The site in question, on an archaeal retroviral aspartyl protease, sets nonpolar side chains among charged ones and exposed backbone. A binder has to cover the greasy parts without leaving polar groups stripped of water and short of partners. The binder here is a nanobody of 116 residues. All structures and effects below come from computer prediction, and none has been confirmed by experiment.

Target sequence: MELHEKVKFNGFEIDCEVDTGTNYTVFKRDIFKKAGVKPVKKIKAIFADGREKEVNAYVEQIEIRGCKLPPVILVEGEQNLLGHNVLQQLGAVIDEKKGKIIYRVCPSEIPKI

Starting nanobody: EVQLVESGGGLVQAGGSLGLSCSASGLTSSILAMGWYRQAPGKQREFVARISYYGNTKYADTVKGRFTISRDNAKNTVYLQMNSLKPEDTAVYYCSSLTIGNRLYWGQGTLVTVSS

Backbone model:
């Protein structure tokens, strides 16, 4: 079963495959170029096939289903993937009977202490 | 684990200037960006400024042109120069750090009071 989620980023709406095996959320490089944002550092990302790769990382805000998240780490890749870092913040649960992803939490855009 | 220590808060007259600093210690190699948030009495905490490891900056619209964030990576320290201060800038200012793994760390906060 392949689950997809629409992610809003800098005025773009990006169709991402939900991928619990990837530790960071991934956008294709051209999305970052079109948005005019700059990488913050190269970091090691772990993908679903277990490969580790040094990739450009970005710290940006995204919105999913009207939930504006605090700044998250995004990385460059070959596919648009909604990865573990964002899924964990949303308390994501897969409902296999309905073929849907459920988010249990909308974290504050600016977390409280 | 990262620890953040702010300094530089205080009382200042409207139109004046004040500089804040924040030093990070611990696992500082994991830091991707550092920044400032503030919380005025009765309001929610709001973003002020952020600077990335490579020096790219972002500012809230309410502070653009008046505040400048800078950093010294060798000292793992960020600075917030606040000019043309207004009573609306009165708040507790919190240093923040975003690390690998999407972990946010916070300082204890420093109070800035701007009198008219």
């Amino acid at each position: 079963m392949e689950l997809h989620e629409k992610v809003k980023f800098n005025g773009f709406e990006i169709d991402c495959e939900v991928d619990t095996g990837t530790n960071y959320t991934v956008f294709k490089r051209d999305i970052f170029k079109k948005a005019g944002v700059k990488p913050v550092k190269k970091i090691k990302a772990i993908f679903a096939d277990g490969r580790e790769k040094e990739v450009n990382a970005y710290v940006e805000q995204i919105e999913i289903r009207g939930c504006k998240l605090p700044p998250v780490i995004l990385v460059e890749g070959e596919q648009n993937l909604l990865g573990h870092n964002v899924l964990q913040q949303l308390g994501a649960v897969i409902d296999e009977k309905k073929g849907k992803i459920i988010y249990r939490v909308c974290p504050s855009e600016i977390p409280k202490i | 684990e990262v620890q953040l220590v702010e300094s530089g808060g205080g009382l200042v007259q409207a139109g004046g200037s004040l500089g804040l600093s924040c030093s990070a210690s611990g696992l500082t190699s994991s830091i991707l960006a550092m920044g400032w948030y503030r919380q005025a009495p009765g309001k929610q905490r709001e973003f002020v400024a952020r600077i990335s490891y490579y020096g790219n900056t972002k500012y809230a619209d309410t502070v653009k042109g008046r505040f400048t964030i800078s950093r010294d990576n060798a000292k793992n320290t960020v600075y917030l120069q606040m000019n043309s201060l207004k009573p609306e800038d009165t708040a507790v200012y919190y240093c923040s750090s975003l690390t690998i793994g999407n972990r946010l760390y916070w300082g204890q906060g420093t109070l800035v009071t701007v009198s008219s």

Numbering runs sequentially along each chain and follows no antibody scheme. At the start, CDR1 and CDR2 lie against the target stretch around K41, while CDR3 reaches target Y24, V59, I73 and N85. Mutations are always in the binder, and each mutant is built on the running best.

## Mutant 1: L32F/I100E

L32, in CDR1, rests against target K41 and I73. I100, in CDR3, only grazes target Y24, I43 and I73. The L32F/I100E variant's predicted engagement with the target likely intensifies, and it becomes the running best.

F32 keeps the leucine's contacts and adds target V40, I43 and A57, while E100 stays peripheral. Binder I31 gains a backbone hydrogen bond to target K41, and binder G101 loses its bond to target Y24. A broad ring plausibly covers this mostly nonpolar patch better, but the mutations arrive together, so neither can yet take the credit.

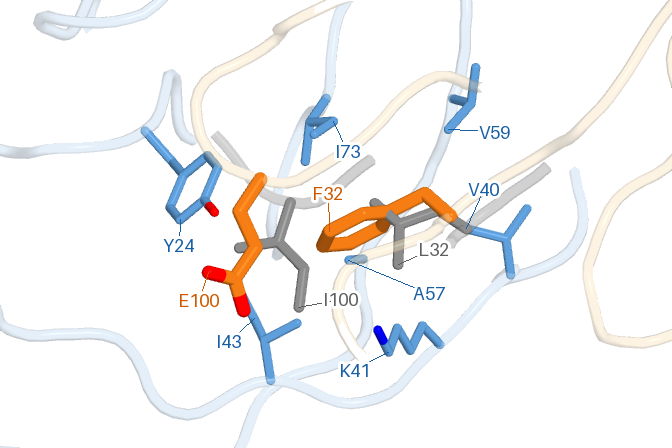
L32F/I100E near target Y24, V40, K41, I43, A57 and I73, with old side chains gray, new ones orange and target residues blue. Each close-up shows one of several predicted models, with close polar atoms joined by dashes; a bond that most other predictions lack is treated as absent in the text.

## Mutant 2: I31L/F32Q

In CDR1, I31 bonds to target K41 through its backbone, and F32 covers the neighboring patch. The variant's modelled binding is far weaker than that of the running best.

No reliable placement emerges, so there are no new contacts to read. A polar amide may suit the patch poorly, though I31L could also disturb the loop.

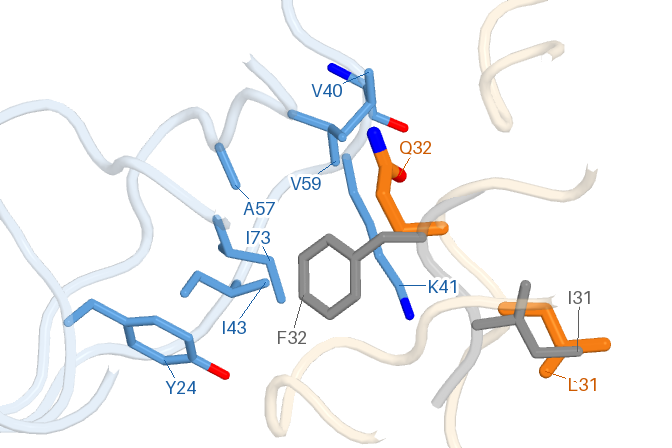
I31L/F32Q laid onto the earlier design's pose, near target V40, K41, I43 and I73.

## Mutant 3: Y54I

Y54, in CDR2, lies along target P39, V40 and K41. Under Y54I, interaction with the target is predicted to be disfavored.

I54 reaches only V40. The bond from binder I31 to target K41 disappears, as does a salt bridge between binder K58 and target E60. In this background, the smaller side chain seems to give up useful surface and shift the nearby contacts.

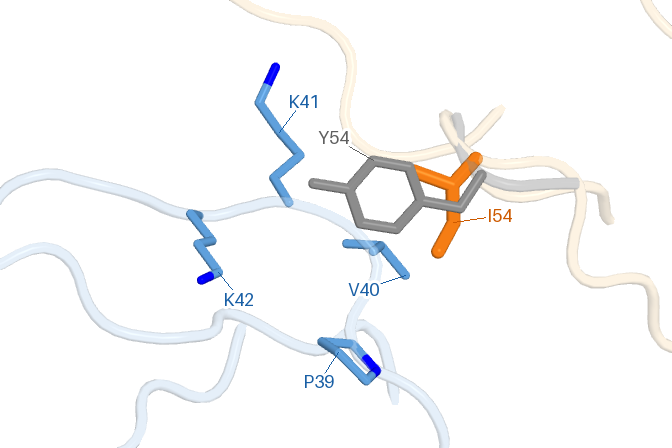
Y54I beside target P39, V40, K41 and K42.

## Mutant 4: T99S

T99, in CDR3, just brushes target I73. With T99S, the computed association seems to hold, and the running best is unchanged.

S99 is equally marginal, and binder Y54 picks up a hydrogen bond to the backbone of target K42. The threonine's methyl group apparently does little here.

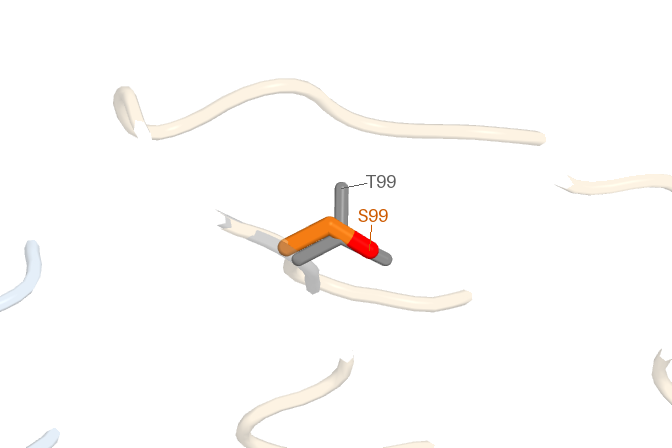
T99S, with no target residue close enough to be drawn.

## Mutant 5: N102S

N102, in CDR3, hydrogen-bonds to the backbone of target P71 and I73 and to target N85, and nestles against V72 and N85. My read on N102S is a probable large loss in predicted affinity.

S102 retains the bonds to I73 and N85 but loses the P71 bond and the close packing. Binder I31 also lets go of target K41. Serine is likely too short to fill the space, even though it can still form hydrogen bonds.

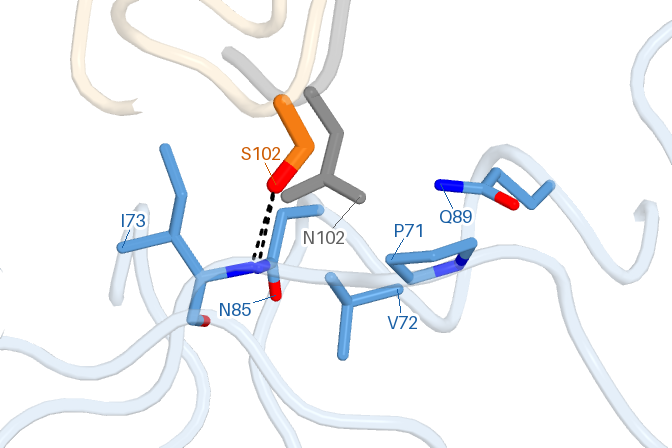
N102S among target P71, V72, I73 and N85.

## Mutant 6: N102G

This mutation removes the same asparagine's side chain from between target V72 and N85. The variant's predicted engagement likely fades sharply.

The model cannot settle on a bound arrangement. Glycine offers neither bulk nor side-chain hydrogen bonds, and its flexibility may loosen CDR3.

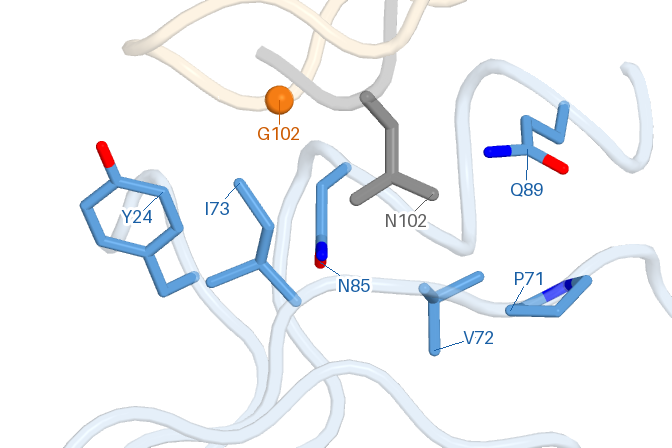
N102G near target P71, V72, I73 and N85.

## Mutant 7: E100N

E100 makes only glancing contact with target Y24 and I73. The E100N variant's modelled binding is weaker than that of the running best.

N100 gains a hydrogen bond to target Y24, but binder F32 slips off target V40 and binder L98 off target I73. The new bond may not repay the lost nonpolar contact. The missing charge could also matter, though no glutamate salt bridge is seen.

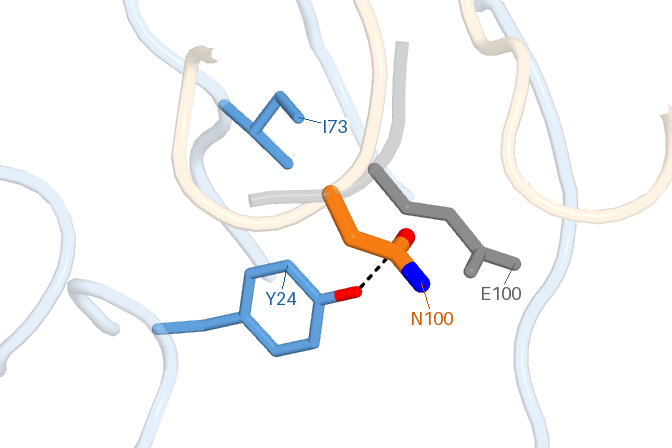
E100N beside target Y24 and I73.

## Mutant 8: Y54I/N102D

Y54 lines target P39, V40 and K41, and N102 bonds to target P71, I73 and N85. Under the pair, the interaction is predicted to be essentially unaffected, and neither mutation is kept.

I54 again touches only V40. D102 loses the P71 bond but keeps the others, along with the packing against V72 and N85. Binder F32 and A33 now reach target V59. Since Y54I alone scores as a setback, aspartate appears to compensate. Its tolerance suggests that an asparagine-sized polar group matters more than the P71 bond.

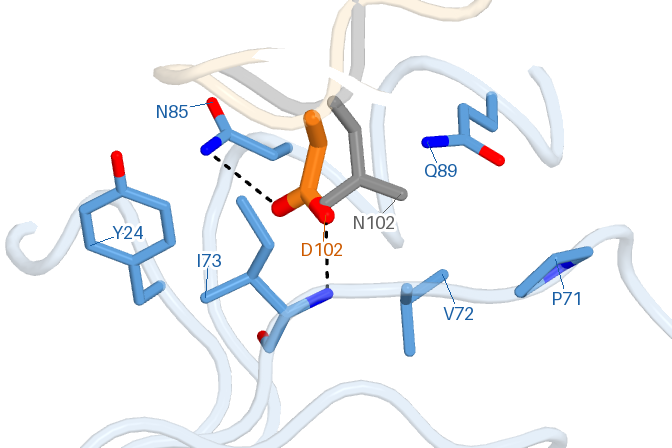
N102D among target P71, V72, I73 and N85.

## Mutant 9: F32L

F32 spans target V40, K41, I43, A57 and I73. With the starting leucine restored, the computed association seems to deteriorate.

L32 touches target V59 but leaves K41 and A57, and binder S29 and I31 both lose their backbone bonds to K41. This isolates a benefit of phenylalanine, which may both cover the patch and hold CDR1 in position.

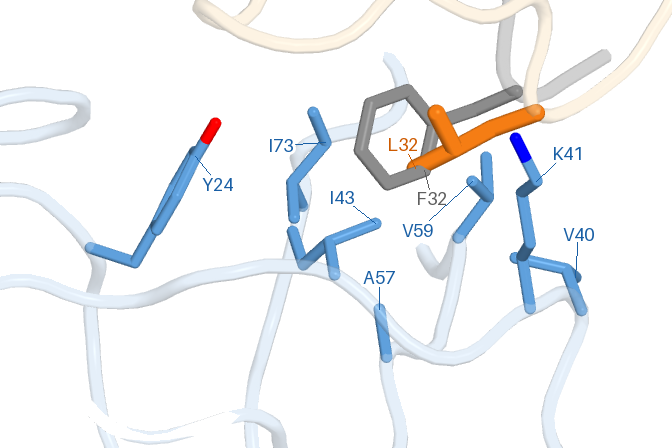
F32L against target V40, K41, I43, A57, V59 and I73.

## Mutant 10: Y53D/L98E

Y53, in CDR2, skims target V40, while L98, in CDR3, sits on target V59 and I73. I read this pair as probably a large loss in predicted affinity.

No trustworthy complex results. Burying a carboxylate against valine and isoleucine should be costly, which casts suspicion on L98E, but the share due to Y53D is unknown.

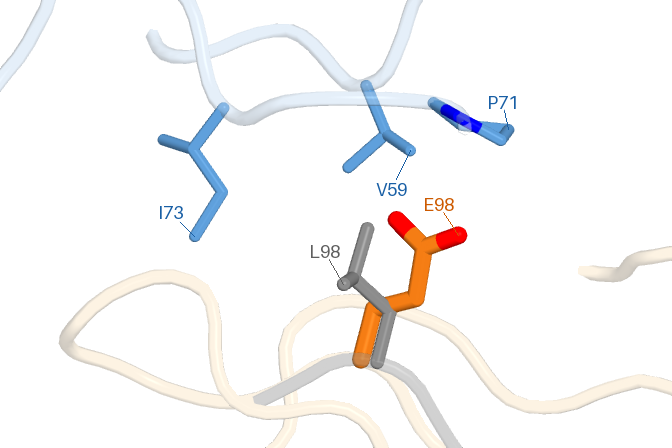
L98E near target V59, P71 and I73.

## Mutant 11: R50N

R50, in CDR2, leans on target P71. The R50N variant's predicted engagement likely intensifies, making it the running best.

N50 still touches P71. Binder F32 and A33 gain target V59, and framework Y37 meets target P70, although some contacts go, including a hydrogen bond from binder N102 to target N85. Removing a long, charged side chain may let the nanobody settle closer to this nonpolar surface.

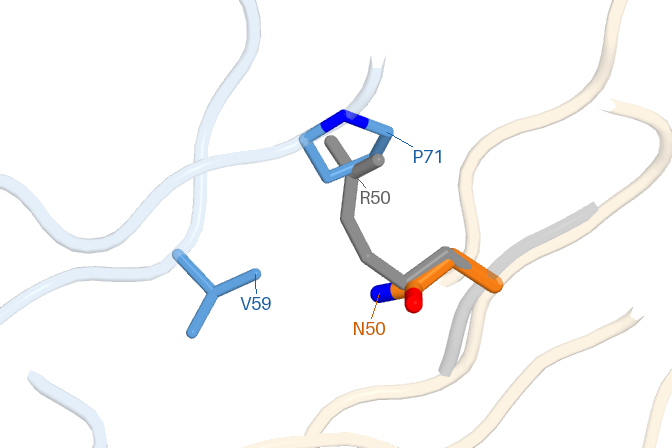
R50N near target V59 and P71, with the old binder laid onto the new pose.

## Mutant 12: F32E/L98W

F32 now covers target V59 as well as its earlier patch, and L98 contacts target V59, V72 and I73. Modelled binding of this variant is far weaker than that of the running best.

Its position on the target is uncertain. A charge on the nonpolar patch or an oversized ring at 98 could each be responsible.

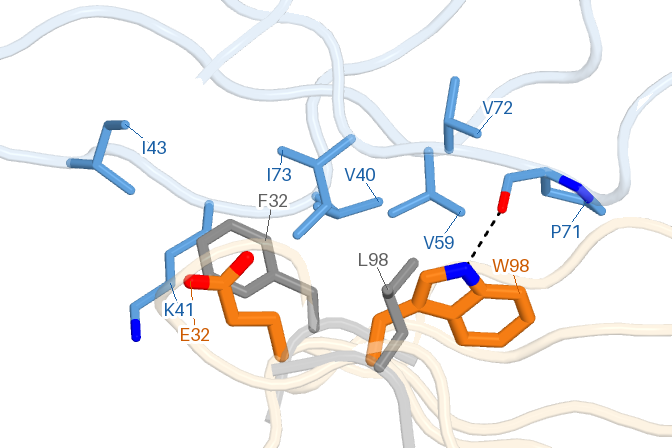
F32E/L98W near target V40, K41, I43, V59, V72 and I73.

## Mutant 13: Y54I

With N50 in place, Y54 touches target P39 and V40 but no longer K41. Under Y54I, the interaction is predicted to be favored, and the mutation joins the running best.

I54 contacts target K38 and V40, with no losses elsewhere. The same mutation fared worse alongside R50, so its effect depends on context. Perhaps the adjusted pose leaves tyrosine less to do and suits a compact, branched side chain.

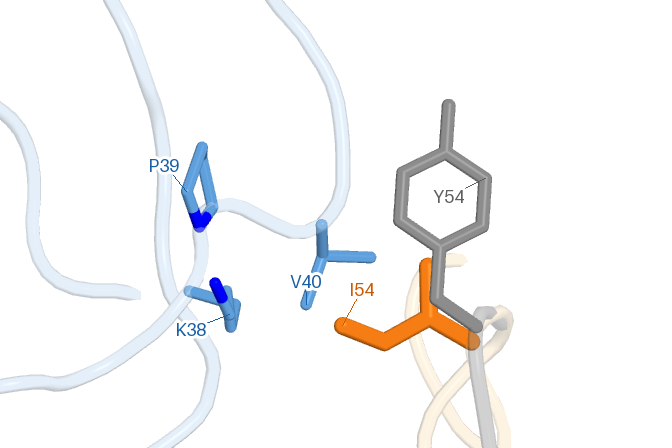
Y54I beside target K38, P39 and V40.

## Mutant 14: L98Y

L98 sits against target V59, V72 and I73. With L98Y, the computed association seems to deteriorate badly.

The model finds no dependable fit. This mutation stands alone, so position 98 is itself sensitive. A rigid ring with a hydroxyl probably cannot occupy the space that leucine fills.

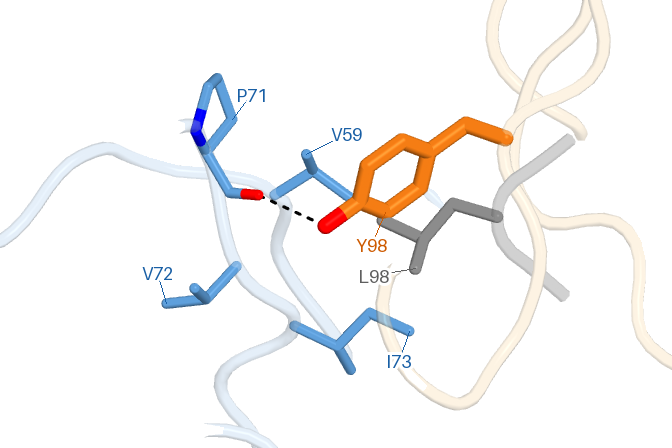
L98Y near target V59, P71, V72 and I73.

## Mutant 15: F32Q/L98R

F32 and L98 share contact with target V59 and I73. My read here is probably a steep drop in predicted affinity.

Again no bound geometry can be trusted. Polar and charged groups replace the side chains covering the nonpolar center, a likely cause, though their effects cannot be separated.

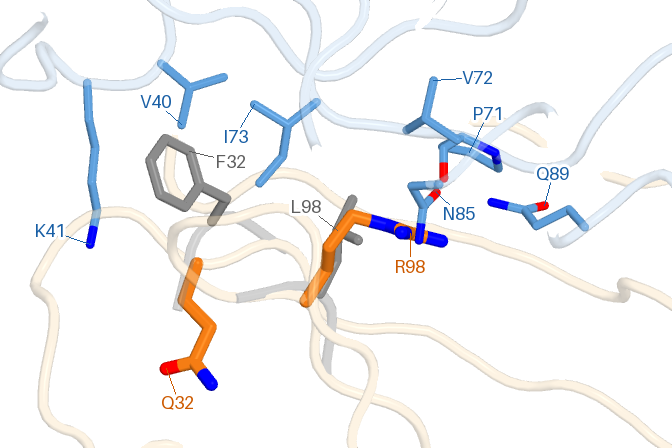
F32Q/L98R laid onto the earlier design's pose, near target V40, K41, V72 and I73.

## Mutant 16: F32Y

F32 lies across target V40, K41, I43, A57, V59 and I73. The F32Y variant's predicted engagement likely remains steady, so phenylalanine stays.

Y32 loses I43 and A57 but holds the rest. The aromatic ring seems to be the useful feature, with the hydroxyl bringing no net benefit.

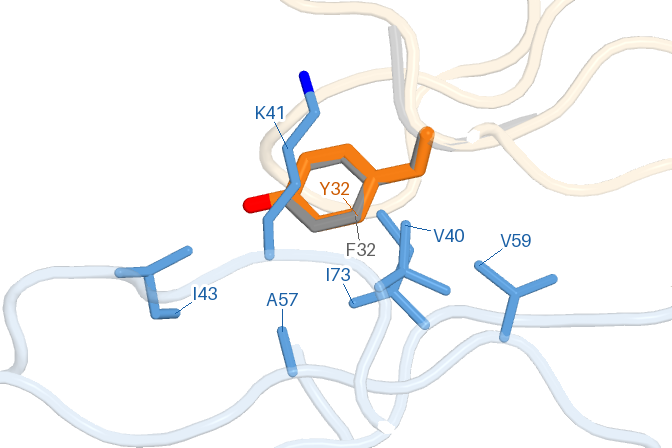
F32Y against target V40, K41, I43, A57, V59 and I73.

## What this target wants

The best design is mutant 13, which carries L32F/R50N/Y54I/I100E and is predicted to bind far better than the start, with a confidently modelled interface.

Final sequence: EVQLVESGGGLVQAGGSLGLSCSASGLTSSIFAMGWYRQAPGKQREFVANISYIGNTKYADTVKGRFTISRDNAKNTVYLQMNSLKPEDTAVYYCSSLTEGNRLYWGQGTLVTVSS

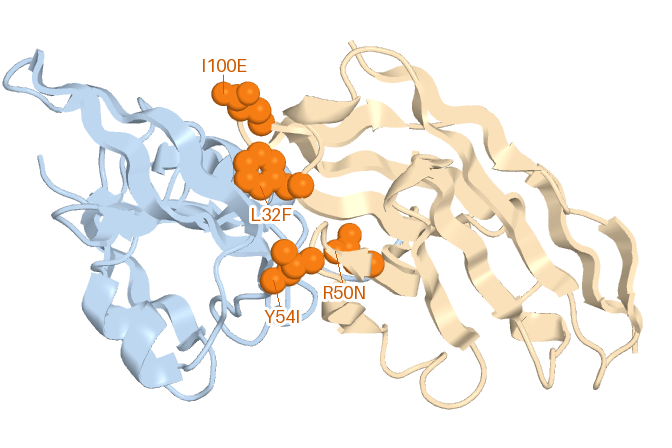
The final complex, with the target pale blue, the binder pale orange and the side chains that differ from the start as orange spheres.

The predictions favor a nonpolar center built from an aromatic ring at binder position 32, over target V40, V59 and I73, and leucine at 98, against target V59, V72 and I73. Around it, they favor CDR1 backbone bonds to target K41 and an asparagine-sized polar residue at 102, beside target N85 and the I73 backbone. Asparagine is preferred to arginine at 50, and with that change isoleucine is preferred at 54. Glutamate does better than asparagine at 100, while 99 accepts threonine or serine.

They argue against shrinking 102 to serine or glycine and against tyrosine at 98. Polar or charged replacements for F32 and L98 also look best avoided, tyrosine at 32 excepted, although those appear only in paired mutations.